# Substitutions in an antibody Fv modelled against a HicA family toxin

The target is a type II toxin-antitoxin system HicA family toxin from Alphaproteobacteria.

Target sequence: MSHHNKKVLEAIFAHPLGSNIDFKDVEHALASYGVAVEEKAANKVSLSKDGRSVIVHRPHQHTLPKDEVATIRGFLIDCGITPEKAA

Starting Fv, with heavy and light chains each numbered sequentially: VH: QVQLVESGGGLVQPGGSLRLSCAASGLISKYSSKNWVRQAPGKGLEWVSVIGALGTINYADSVKGRFTISRHNSKNTLYLEMNSLRPEDTAVYYCARYYKYGTILMAVWGQGTTVTVSS VL: DIQLTQSPSSLSASVGDRVTITCQASQDISDNLNWYQQKPGKAPKLLIYDASKLQTGVPSRFSASGSGTDFTFTISSLQPEDIATYYCQHEDSSGDVRYTFGGGTKVEIK

Predicted structure:
């Protein structure tokens, strides 16, 4: 378990969002919380857990756009993964 | 049913100091932005200061250098230390916390505490 | 810093009238604009966020639209309980977090 991975999860849930959420960090953190992370195409990444899945796009500049963070946040909530519960 | 309750307001002379507190009760995300917003009598809302969800701090230019925002995480309490107070700081001071639940913005406000700066 | 200009500063309308309030930002803020209602002696209440999304529990007679610099807030059929001052608000997180409120619009019943 990584303190860094917990901070990344916290950043996904923070409001307002910072402009510097690195997608590579997100992939690593989500994997540590049991999310399967799979490259489907050059810039499409599948996130799945417990029979749920979403597709997100890998950003050009490493940082996630607001809408992609919102998609990831909704997926994590549906999977029961939140900073309050992940302690 | 999340509640915010401000306290510490009162009457103070120009140049004086006050410390405001905002206690949170109920279940509220600690990954919220934590704000002070004020409203002078008969006037509009003016943002004063914030501690962001990840701890970054900012102030309105009108209070920078005079006001200090801080928090106590285990008590879930937000503070505003106000120094070198001026008559134009007279206002109702609200604390407010904003956070997202999925795509929905949650905004929680207290009832306010009154600060009067007068000789 | 970003400025928000609300119009009008006050208005009077009859029960059942459509009420429209505008908010103009000094630069492009995308959809990062919220609308609040404040009744006399009470704390502000969030009605609309992200320019157009209605908050849970807010009546459907309230709506808003806009993007960029020009934003509109509408009450489709004014009710007596809608007497309040309405504020637009911008959350700026492009650098250090900062918030801005518009000057407010006082709505009264004729």
């Amino acid at each position: 378990m990584s303190h860094h991975n917990k901070k990344v999860l916290e950043a996904i849930f923070a409001h307002p969002l910072g402009s510097n959420i690195d997608f590579k960090d997100v992939e690593h953190a989500l994997a540590s919380y049991g999310v399967a992370v799979e490259e489907k195409a050059a810039n499409k990444v599948s996130l799945s857990k417990d029979g749920r899945s979403v597709i997100v796009h890998r950003p050009h500049q490493h940082t996630l756009p607001k809408d992609e963070v919102a998609t990831i946040r909704g997926f994590l909530i549906d999977c029961g993964i939140t900073p309050e519960k992940a302690a | 049913q999340v509640q915010l309750v401000e306290s510490g307001g009162g009457l103070v002379q120009p140049g004086g100091s006050l410390r405001l507190s905002c206690a949170a009760s109920g279940l509220i995300s600690k990954y919220s932005s934590k704000n002070w917003v004020r409203q002078a009598p008969g006037k509009g809302l003016e943002w004063v200061s914030v501690i962001g969800a990840l701890g970054t701090i900012n102030y309105a230019d009108s209070v920078k250098g005079r006001f200090t925002i801080s928090r106590h995480n285990s008590k879930n309490t937000l503070y505003l230390e106000m120094n070198s107070l001026r008559p134009e700081d007279t206002a109702v001071y609200y604390c407010a916390r904003y956070y997202k639940y999925g795509t929905i913005l949650m905004a929680v406000w207290g009832q306010g505490t009154t600060v009067t700066v007068s000789s | 810093d970003i400025q928000l200009t609300q119009s009008p500063s006050s208005l009077s309308a009859s029960v059942g009238d459509r009420v429209t309030i505008t908010c103009q930002a000094s630069q492009d803020i995308s959809d990062n604009l919220n609308w609040y209602q404040q009744k006399p002696g009470k704390a502000p209440k969030l009605l609309i966020y992200d320019a157009s999304k209605l908050q849970t529990g807010v009546p459907s007679r309230f709506s808003a639209s806009g993007s960029g610099t020009d934003f509109t807030f509408t009450i489709s059929s004014l009710q007596p309980e809608d007497i309040a001052t309405y504020y637009c608000q911008h959350e700026d997180s492009s650098g250090d977090v900062r918030y801005t409120f518009g000057g407010g619009t006082k709505v009264e019943i004729k």

Every structure and outcome here reflects a computed prediction of the interface rather than a laboratory measurement.

## Heavy Tyr98 to Lys

Against the target, heavy Tyr98 to Lys makes for a worse predicted binder than the starting design, which is the initial reference. This CDR-H3 substitution trades an aromatic ring for a flexible, charged chain. Neither design docks reliably, so no contact explains the loss.

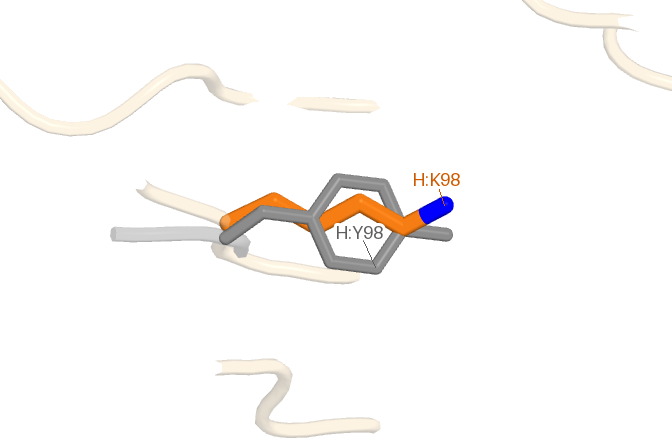
Heavy Tyr98 (gray) to Lys (orange), with the old binder overlaid on the new pose; target residues, elsewhere blue, are too distant to appear. In every panel, a dashed line is a polar contact in that particular model; only those that persist from model to model count as bonds in the text.

## Heavy Leu54 to Phe

Carrying heavy Leu54 to Phe, the Fv is predicted to bind more weakly than the reference. The CDR-H2 side chain stays hydrophobic but becomes larger and flatter. With both poses uncertain, a steric cause is only conjecture.

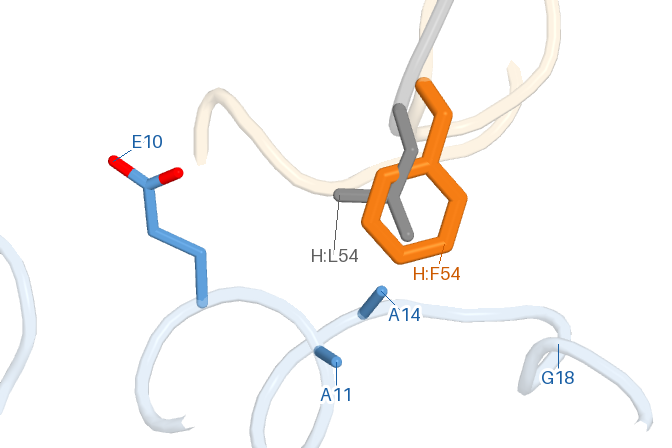
Heavy Leu54 to Phe, with target Glu10, Ala11, Ala14 and Gly18.

## Heavy Ser33 to Gln

The heavy Ser33 to Gln mutant shows poorer predicted binding. A longer polar side chain may fit this CDR-H1 position less well, though there is no dependable pose to confirm it.

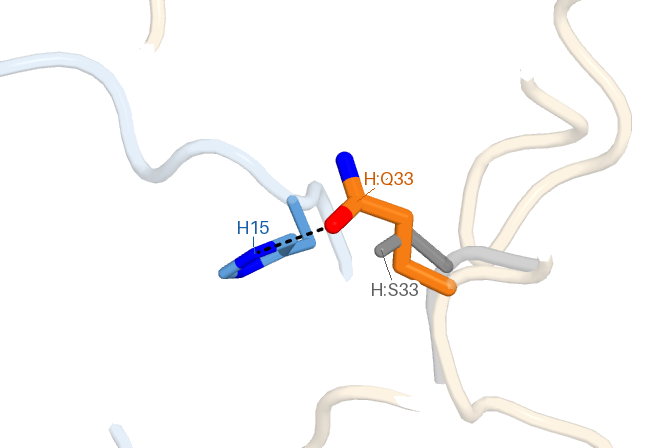
Heavy Ser33 to Gln near target His15, with the old binder overlaid on the new pose.

## Light Tyr99 to Met

Light Tyr99 to Met makes for a worse binder in the model. CDR-L3 exchanges a ring and hydroxyl for a flexible thioether, but the docking is too uncertain to reveal why this matters.

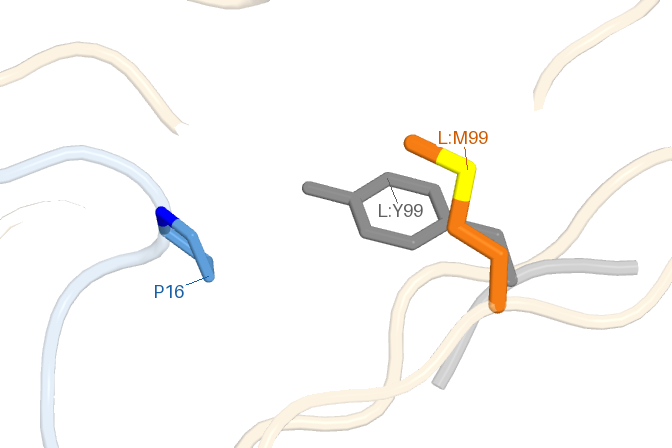
Light Tyr99 to Met, with target Pro16.

## Heavy Ser29 to Glu, Tyr31 to Phe and Thr103 to Val

With heavy Ser29 to Glu, Tyr31 to Phe and Thr103 to Val, the Fv is expected to bind much like the reference. This mutant does adopt a defined pose. In CDR-H1, heavy Phe31 forms a backbone hydrogen bond with target His15 and rests against target Pro83, while heavy Glu29 finds no consistent partner. In CDR-H3, heavy Val103 grazes target Ala70. None of these substitutions is retained.

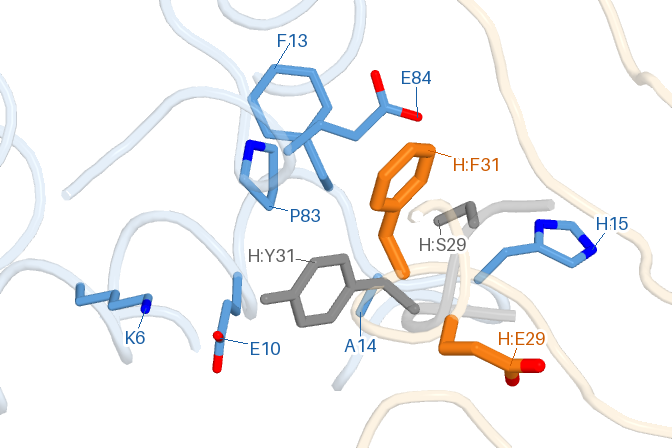
Heavy Tyr31 to Phe and Ser29 to Glu, with target residues including Glu10, His15, Pro83 and Glu84.

## Heavy Gly102 to Ser

The heavy Gly102 to Ser mutant shows essentially unchanged predicted binding. A small side chain seems tolerated at this CDR-H3 position, although its contacts cannot be assigned. The starting design remains the reference.

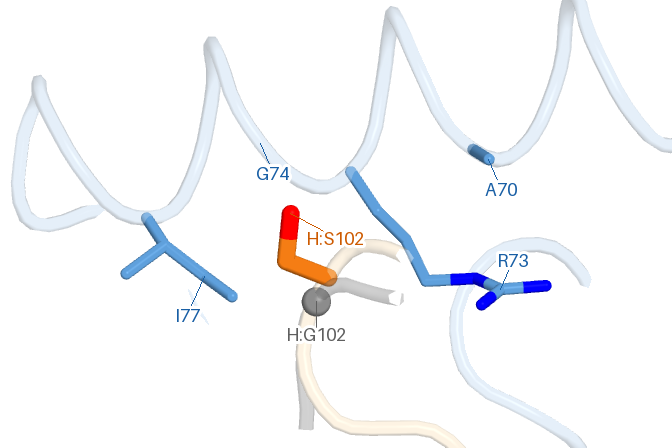
Heavy Gly102 to Ser, with target Ala70, Arg73, Gly74 and Ile77.

## Heavy Ser33 to Glu, heavy Tyr101 to Leu and light Asp31 to Gly

Together, heavy Ser33 to Glu, heavy Tyr101 to Leu and light Asp31 to Gly make for a worse predicted binder. CDR-H1 gains a negative charge, CDR-L1 loses one, and CDR-H3 loses a ring. No reliable pose emerges, and no single substitution can be blamed.

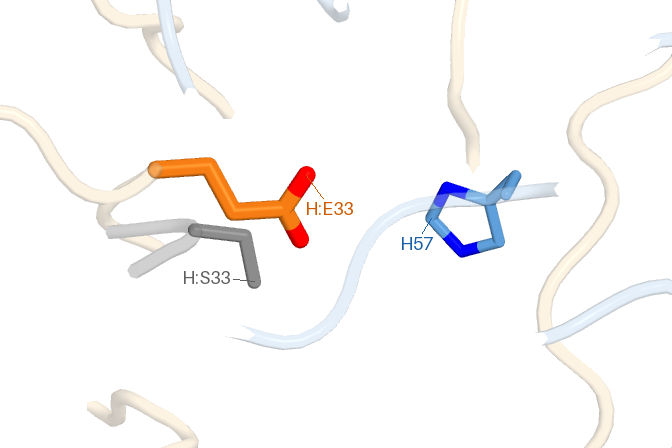
Heavy Ser33 to Glu near target His57, with the old binder overlaid on the new pose.

## Light Ser93 to Gly

Carrying light Ser93 to Gly, the Fv is predicted to bind far more strongly and becomes the reference. The complex now has a defined pose, in which this CDR-L3 glycine only brushes the target loop from Pro16 to Ser19. Such light contact does not explain so large a gain. In this sequence background, glycine's backbone freedom may help CDR-L3 settle against the target.

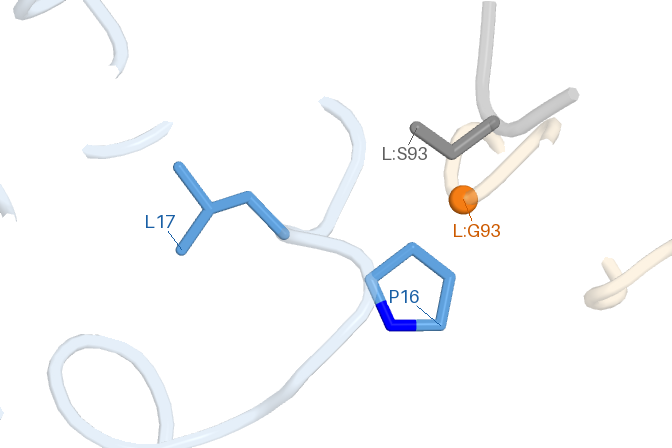
Light Ser93 to Gly, with target Pro16 and Leu17.

## Light Asp50 to Trp

The light Asp50 to Trp mutant shows far poorer predicted binding. In the reference, this CDR-L2 aspartate forms a salt bridge with target Lys66; with tryptophan, the Fv no longer docks reliably. The lost charge, the added bulk or both may be responsible.

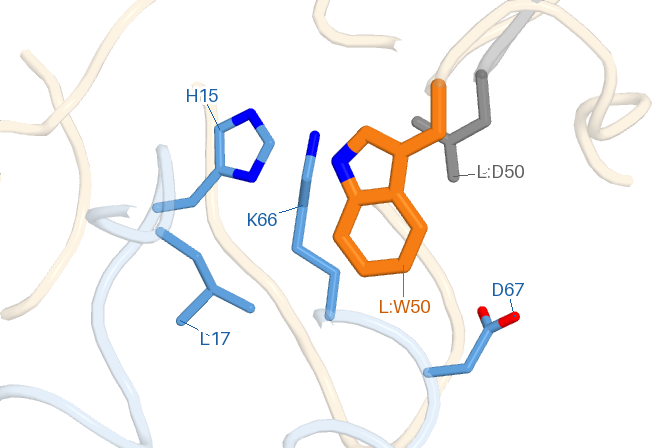
Light Asp50 to Trp, with target His15, Leu17, Lys66 and Asp67.

## Heavy Lys100 to Tyr

Heavy Lys100 to Tyr makes for a better predicted binder and is carried forward. The CDR-H3 lysine lies against target His15 alone, whereas tyrosine also reaches target Ala14 and Arg73. The ring plausibly offers a broader packing surface while removing a positive charge near the arginine. Target His15 also gains a hydrogen bond and packing from heavy Ser33, and a backbone hydrogen bond with heavy Ala53.

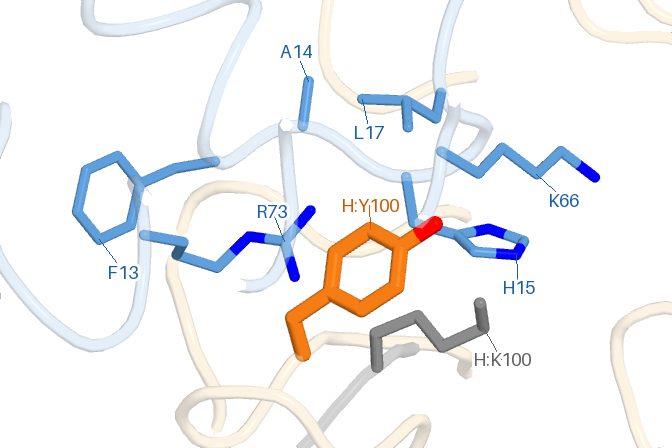
Heavy Lys100 to Tyr, with target residues including Ala14, His15, Leu17 and Arg73.

## Light Val97 to Glu

With light Val97 to Glu, the Fv is expected to bind more weakly than the reference. The CDR-L3 valine sits against target Pro16, but glutamate makes no lasting contact, probably because a carboxylate suits that nonpolar ring poorly.

Light Asp31, Glu91 and Gly93 gain contacts with target Lys66, Pro16 and Leu17, respectively. These apparently fail to compensate, as heavy Ser33 and Ala53 also lose their hold on target His15.

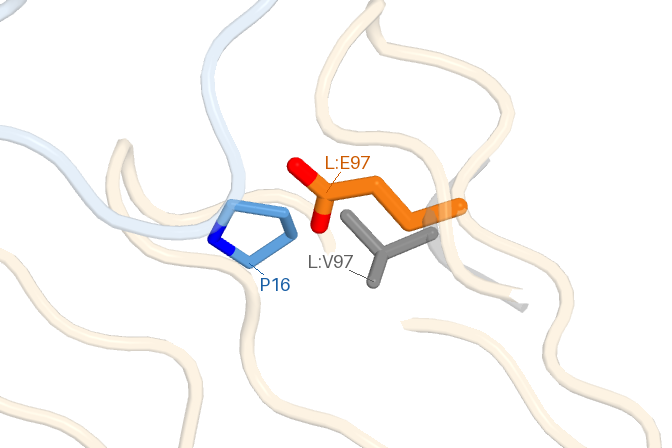
Light Val97 to Glu, with target Pro16.

## Heavy Gly102 to Ala

The heavy Gly102 to Ala mutant shows about the same predicted binding and is not retained. Both residues hydrogen-bond to target Arg73 through their backbone, which may explain why an added methyl group matters little.

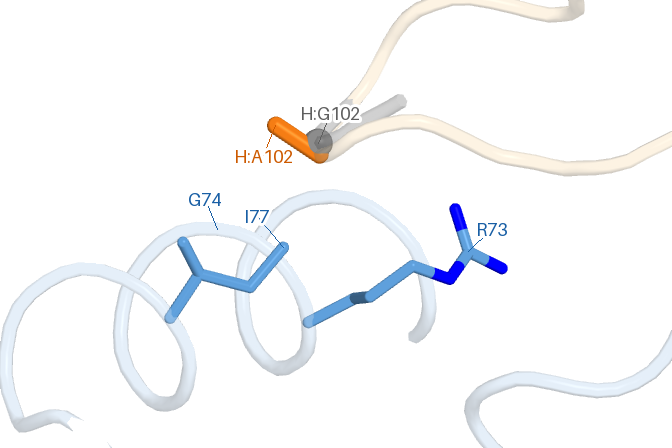
Heavy Gly102 to Ala, with target Arg73, Gly74 and Ile77.

## Heavy Thr103 to Val

Heavy Thr103 to Val makes for an essentially unchanged binder in the model, and the reference stands. The two similarly shaped side chains both lie against target Ala70, suggesting that the threonine hydroxyl contributes little.

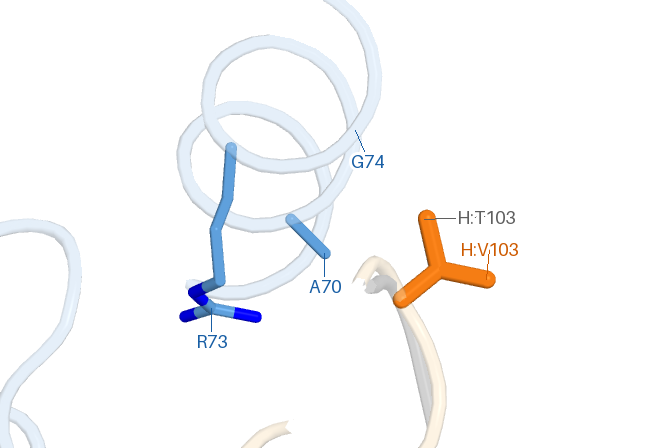
Heavy Thr103 to Val, with target Ala70, Arg73 and Gly74.

## Heavy Thr103 to Pro

Carrying heavy Thr103 to Pro, the Fv is predicted to bind more strongly and becomes the reference. Proline meets target Ala70 just as threonine and valine do, so the contacts do not explain the gain. Its ring restricts the backbone and may hold CDR-H3 in a suitable shape.

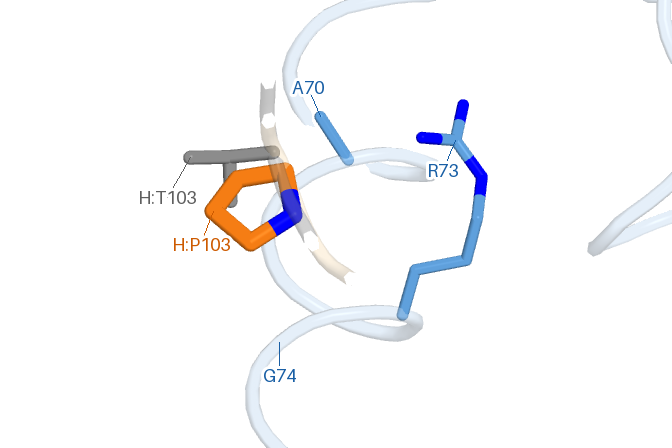
Heavy Thr103 to Pro, with target Ala70, Arg73 and Gly74.

## Heavy Ser29 to Asn

The heavy Ser29 to Asn mutant shows roughly unchanged predicted binding, leaving the reference in place. Serine hydrogen-bonds to target Glu84, whereas asparagine has no consistent partner. That bond appears dispensable, perhaps because water readily replaces it.

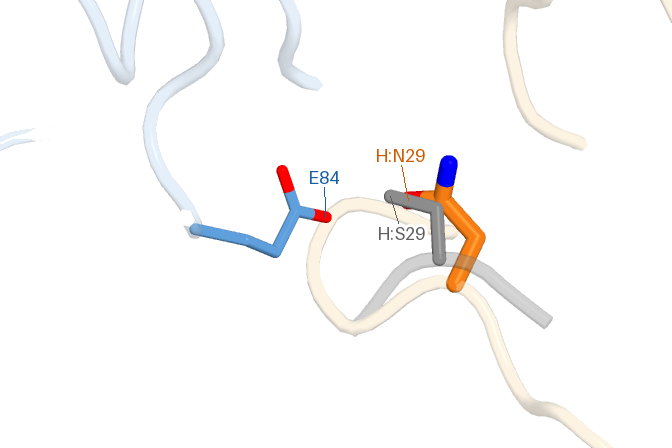
Heavy Ser29 to Asn, with target Glu84.

## Heavy Ser29 to Asn, heavy Tyr98 to Phe and light Gly93 to Ser

Combined, heavy Ser29 to Asn, heavy Tyr98 to Phe and light Gly93 to Ser make for a better predicted binder, and all three enter the reference. Heavy Asn29 again gives up the bond to target Glu84, while heavy Phe98 keeps a ring against target His15. Light Ser93, the starting residue, replaces glycine's glancing contacts with a hydrogen bond to the backbone of target Leu17.

Heavy Asn29 is neutral alone, which points toward the other two substitutions, but their effects cannot be separated. The earlier advantage of light Gly93 seems to depend on the surrounding sequence.

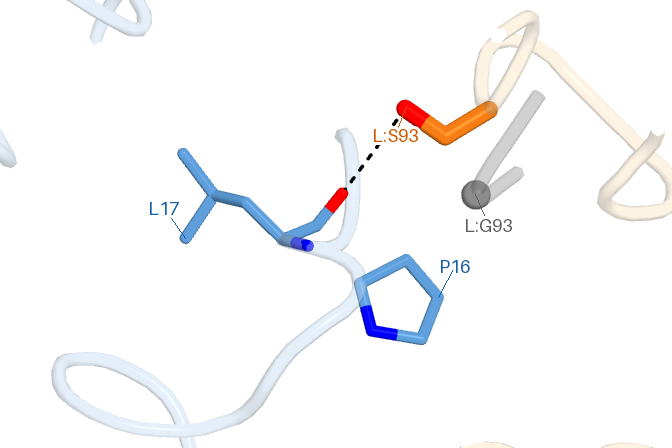
Light Gly93 to Ser, with target Pro16 and Leu17.

## Heavy Tyr100 to Gly

With heavy Tyr100 to Gly, the Fv is expected to bind far more weakly than the reference. The tyrosine spans target Ala14, His15, Leu17 and Arg73, and without it the pose becomes uncertain. Together with the lysine comparison, this suggests that the position needs a broad side chain bridging the target's loop and helix.

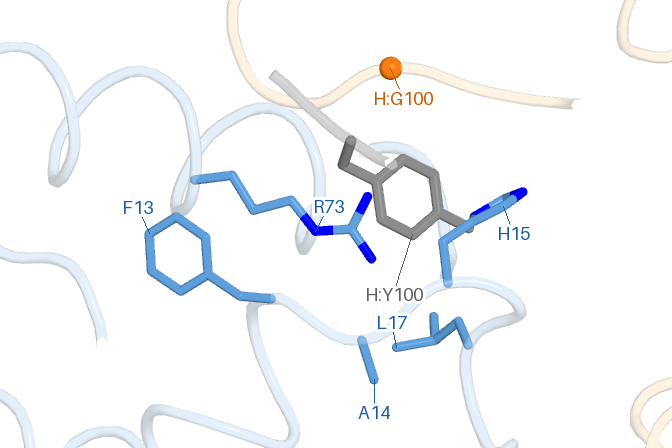
Heavy Tyr100 to Gly, with target Phe13, Ala14, His15, Leu17 and Arg73.

## Heavy Leu54 to Phe, Phe98 to Ser and Tyr99 to Gln

The mutant with heavy Leu54 to Phe, Phe98 to Ser and Tyr99 to Gln shows far poorer predicted binding and has no settled pose. In the reference, heavy Leu54 covers target Ala11 and Ala14, heavy Phe98 rests on target His15, and heavy Tyr99 only skims that histidine. Enlarging heavy residue 54 and removing the ring at heavy 98 both echo earlier losses, but neither is isolated here.

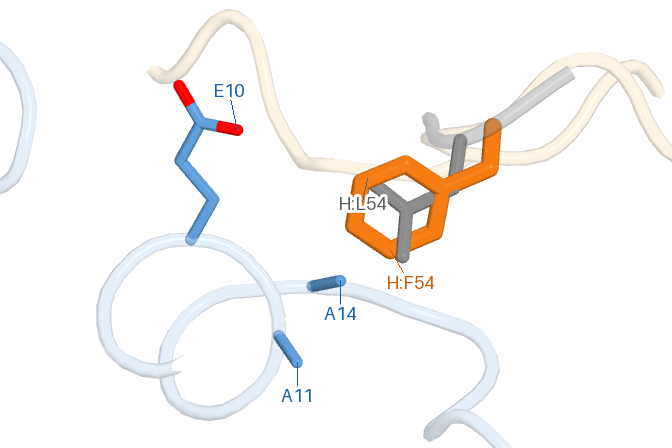
Heavy Leu54 to Phe, with target Glu10, Ala11 and Ala14.

## The resulting design

The best design carries heavy Ser29 to Asn, Tyr98 to Phe, Lys100 to Tyr and Thr103 to Pro, with the light chain back at its starting sequence. Its interface is modelled with confidence, and its predicted binding is far better than that of the starting Fv.

Final Fv: VH: QVQLVESGGGLVQPGGSLRLSCAASGLINKYSSKNWVRQAPGKGLEWVSVIGALGTINYADSVKGRFTISRHNSKNTLYLEMNSLRPEDTAVYYCARFYYYGPILMAVWGQGTTVTVSS VL: DIQLTQSPSSLSASVGDRVTITCQASQDISDNLNWYQQKPGKAPKLLIYDASKLQTGVPSRFSASGSGTDFTFTISSLQPEDIATYYCQHEDSSGDVRYTFGGGTKVEIK

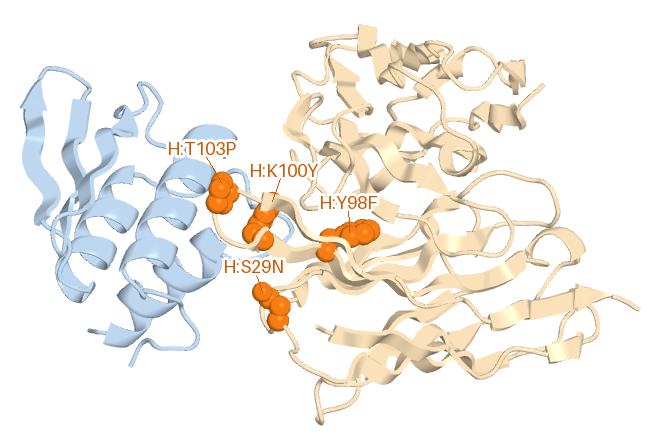
The final complex, with the target pale blue, the binder pale orange and side chains that differ from the start as orange spheres.

## What the predictions favor

The predictions favor a binder that surrounds target His15 and its loop. Aromatic rings suit heavy 98 and 100, with tyrosine at heavy 100 also reaching target Arg73. Heavy Ser33 and light Glu91 hydrogen-bond to the histidine, while heavy Tyr31, Ser33 and Ala53 pair with it backbone to backbone. Moderately sized aliphatic residues suit the flanks: heavy Leu54 against target Ala11 and Ala14, and light Val97 against target Pro16.

Along the target's helical surface, Lys66 is met by salt bridges from light Asp31 and Asp50 and a hydrogen bond from light Asn32, although both aspartates also lie near the like-charged target Asp67. Proline is preferred at heavy 103, against target Ala70. Heavy 102 tolerates small residues, heavy 29 needs no contact, and the choice of glycine or serine at light 93 appears to depend on context.

The predictions disfavor removing the rings at heavy 98, heavy 100 or light 99, enlarging heavy 33 or 54, placing an acid at light 97, and replacing light Asp50 with a bulky neutral residue.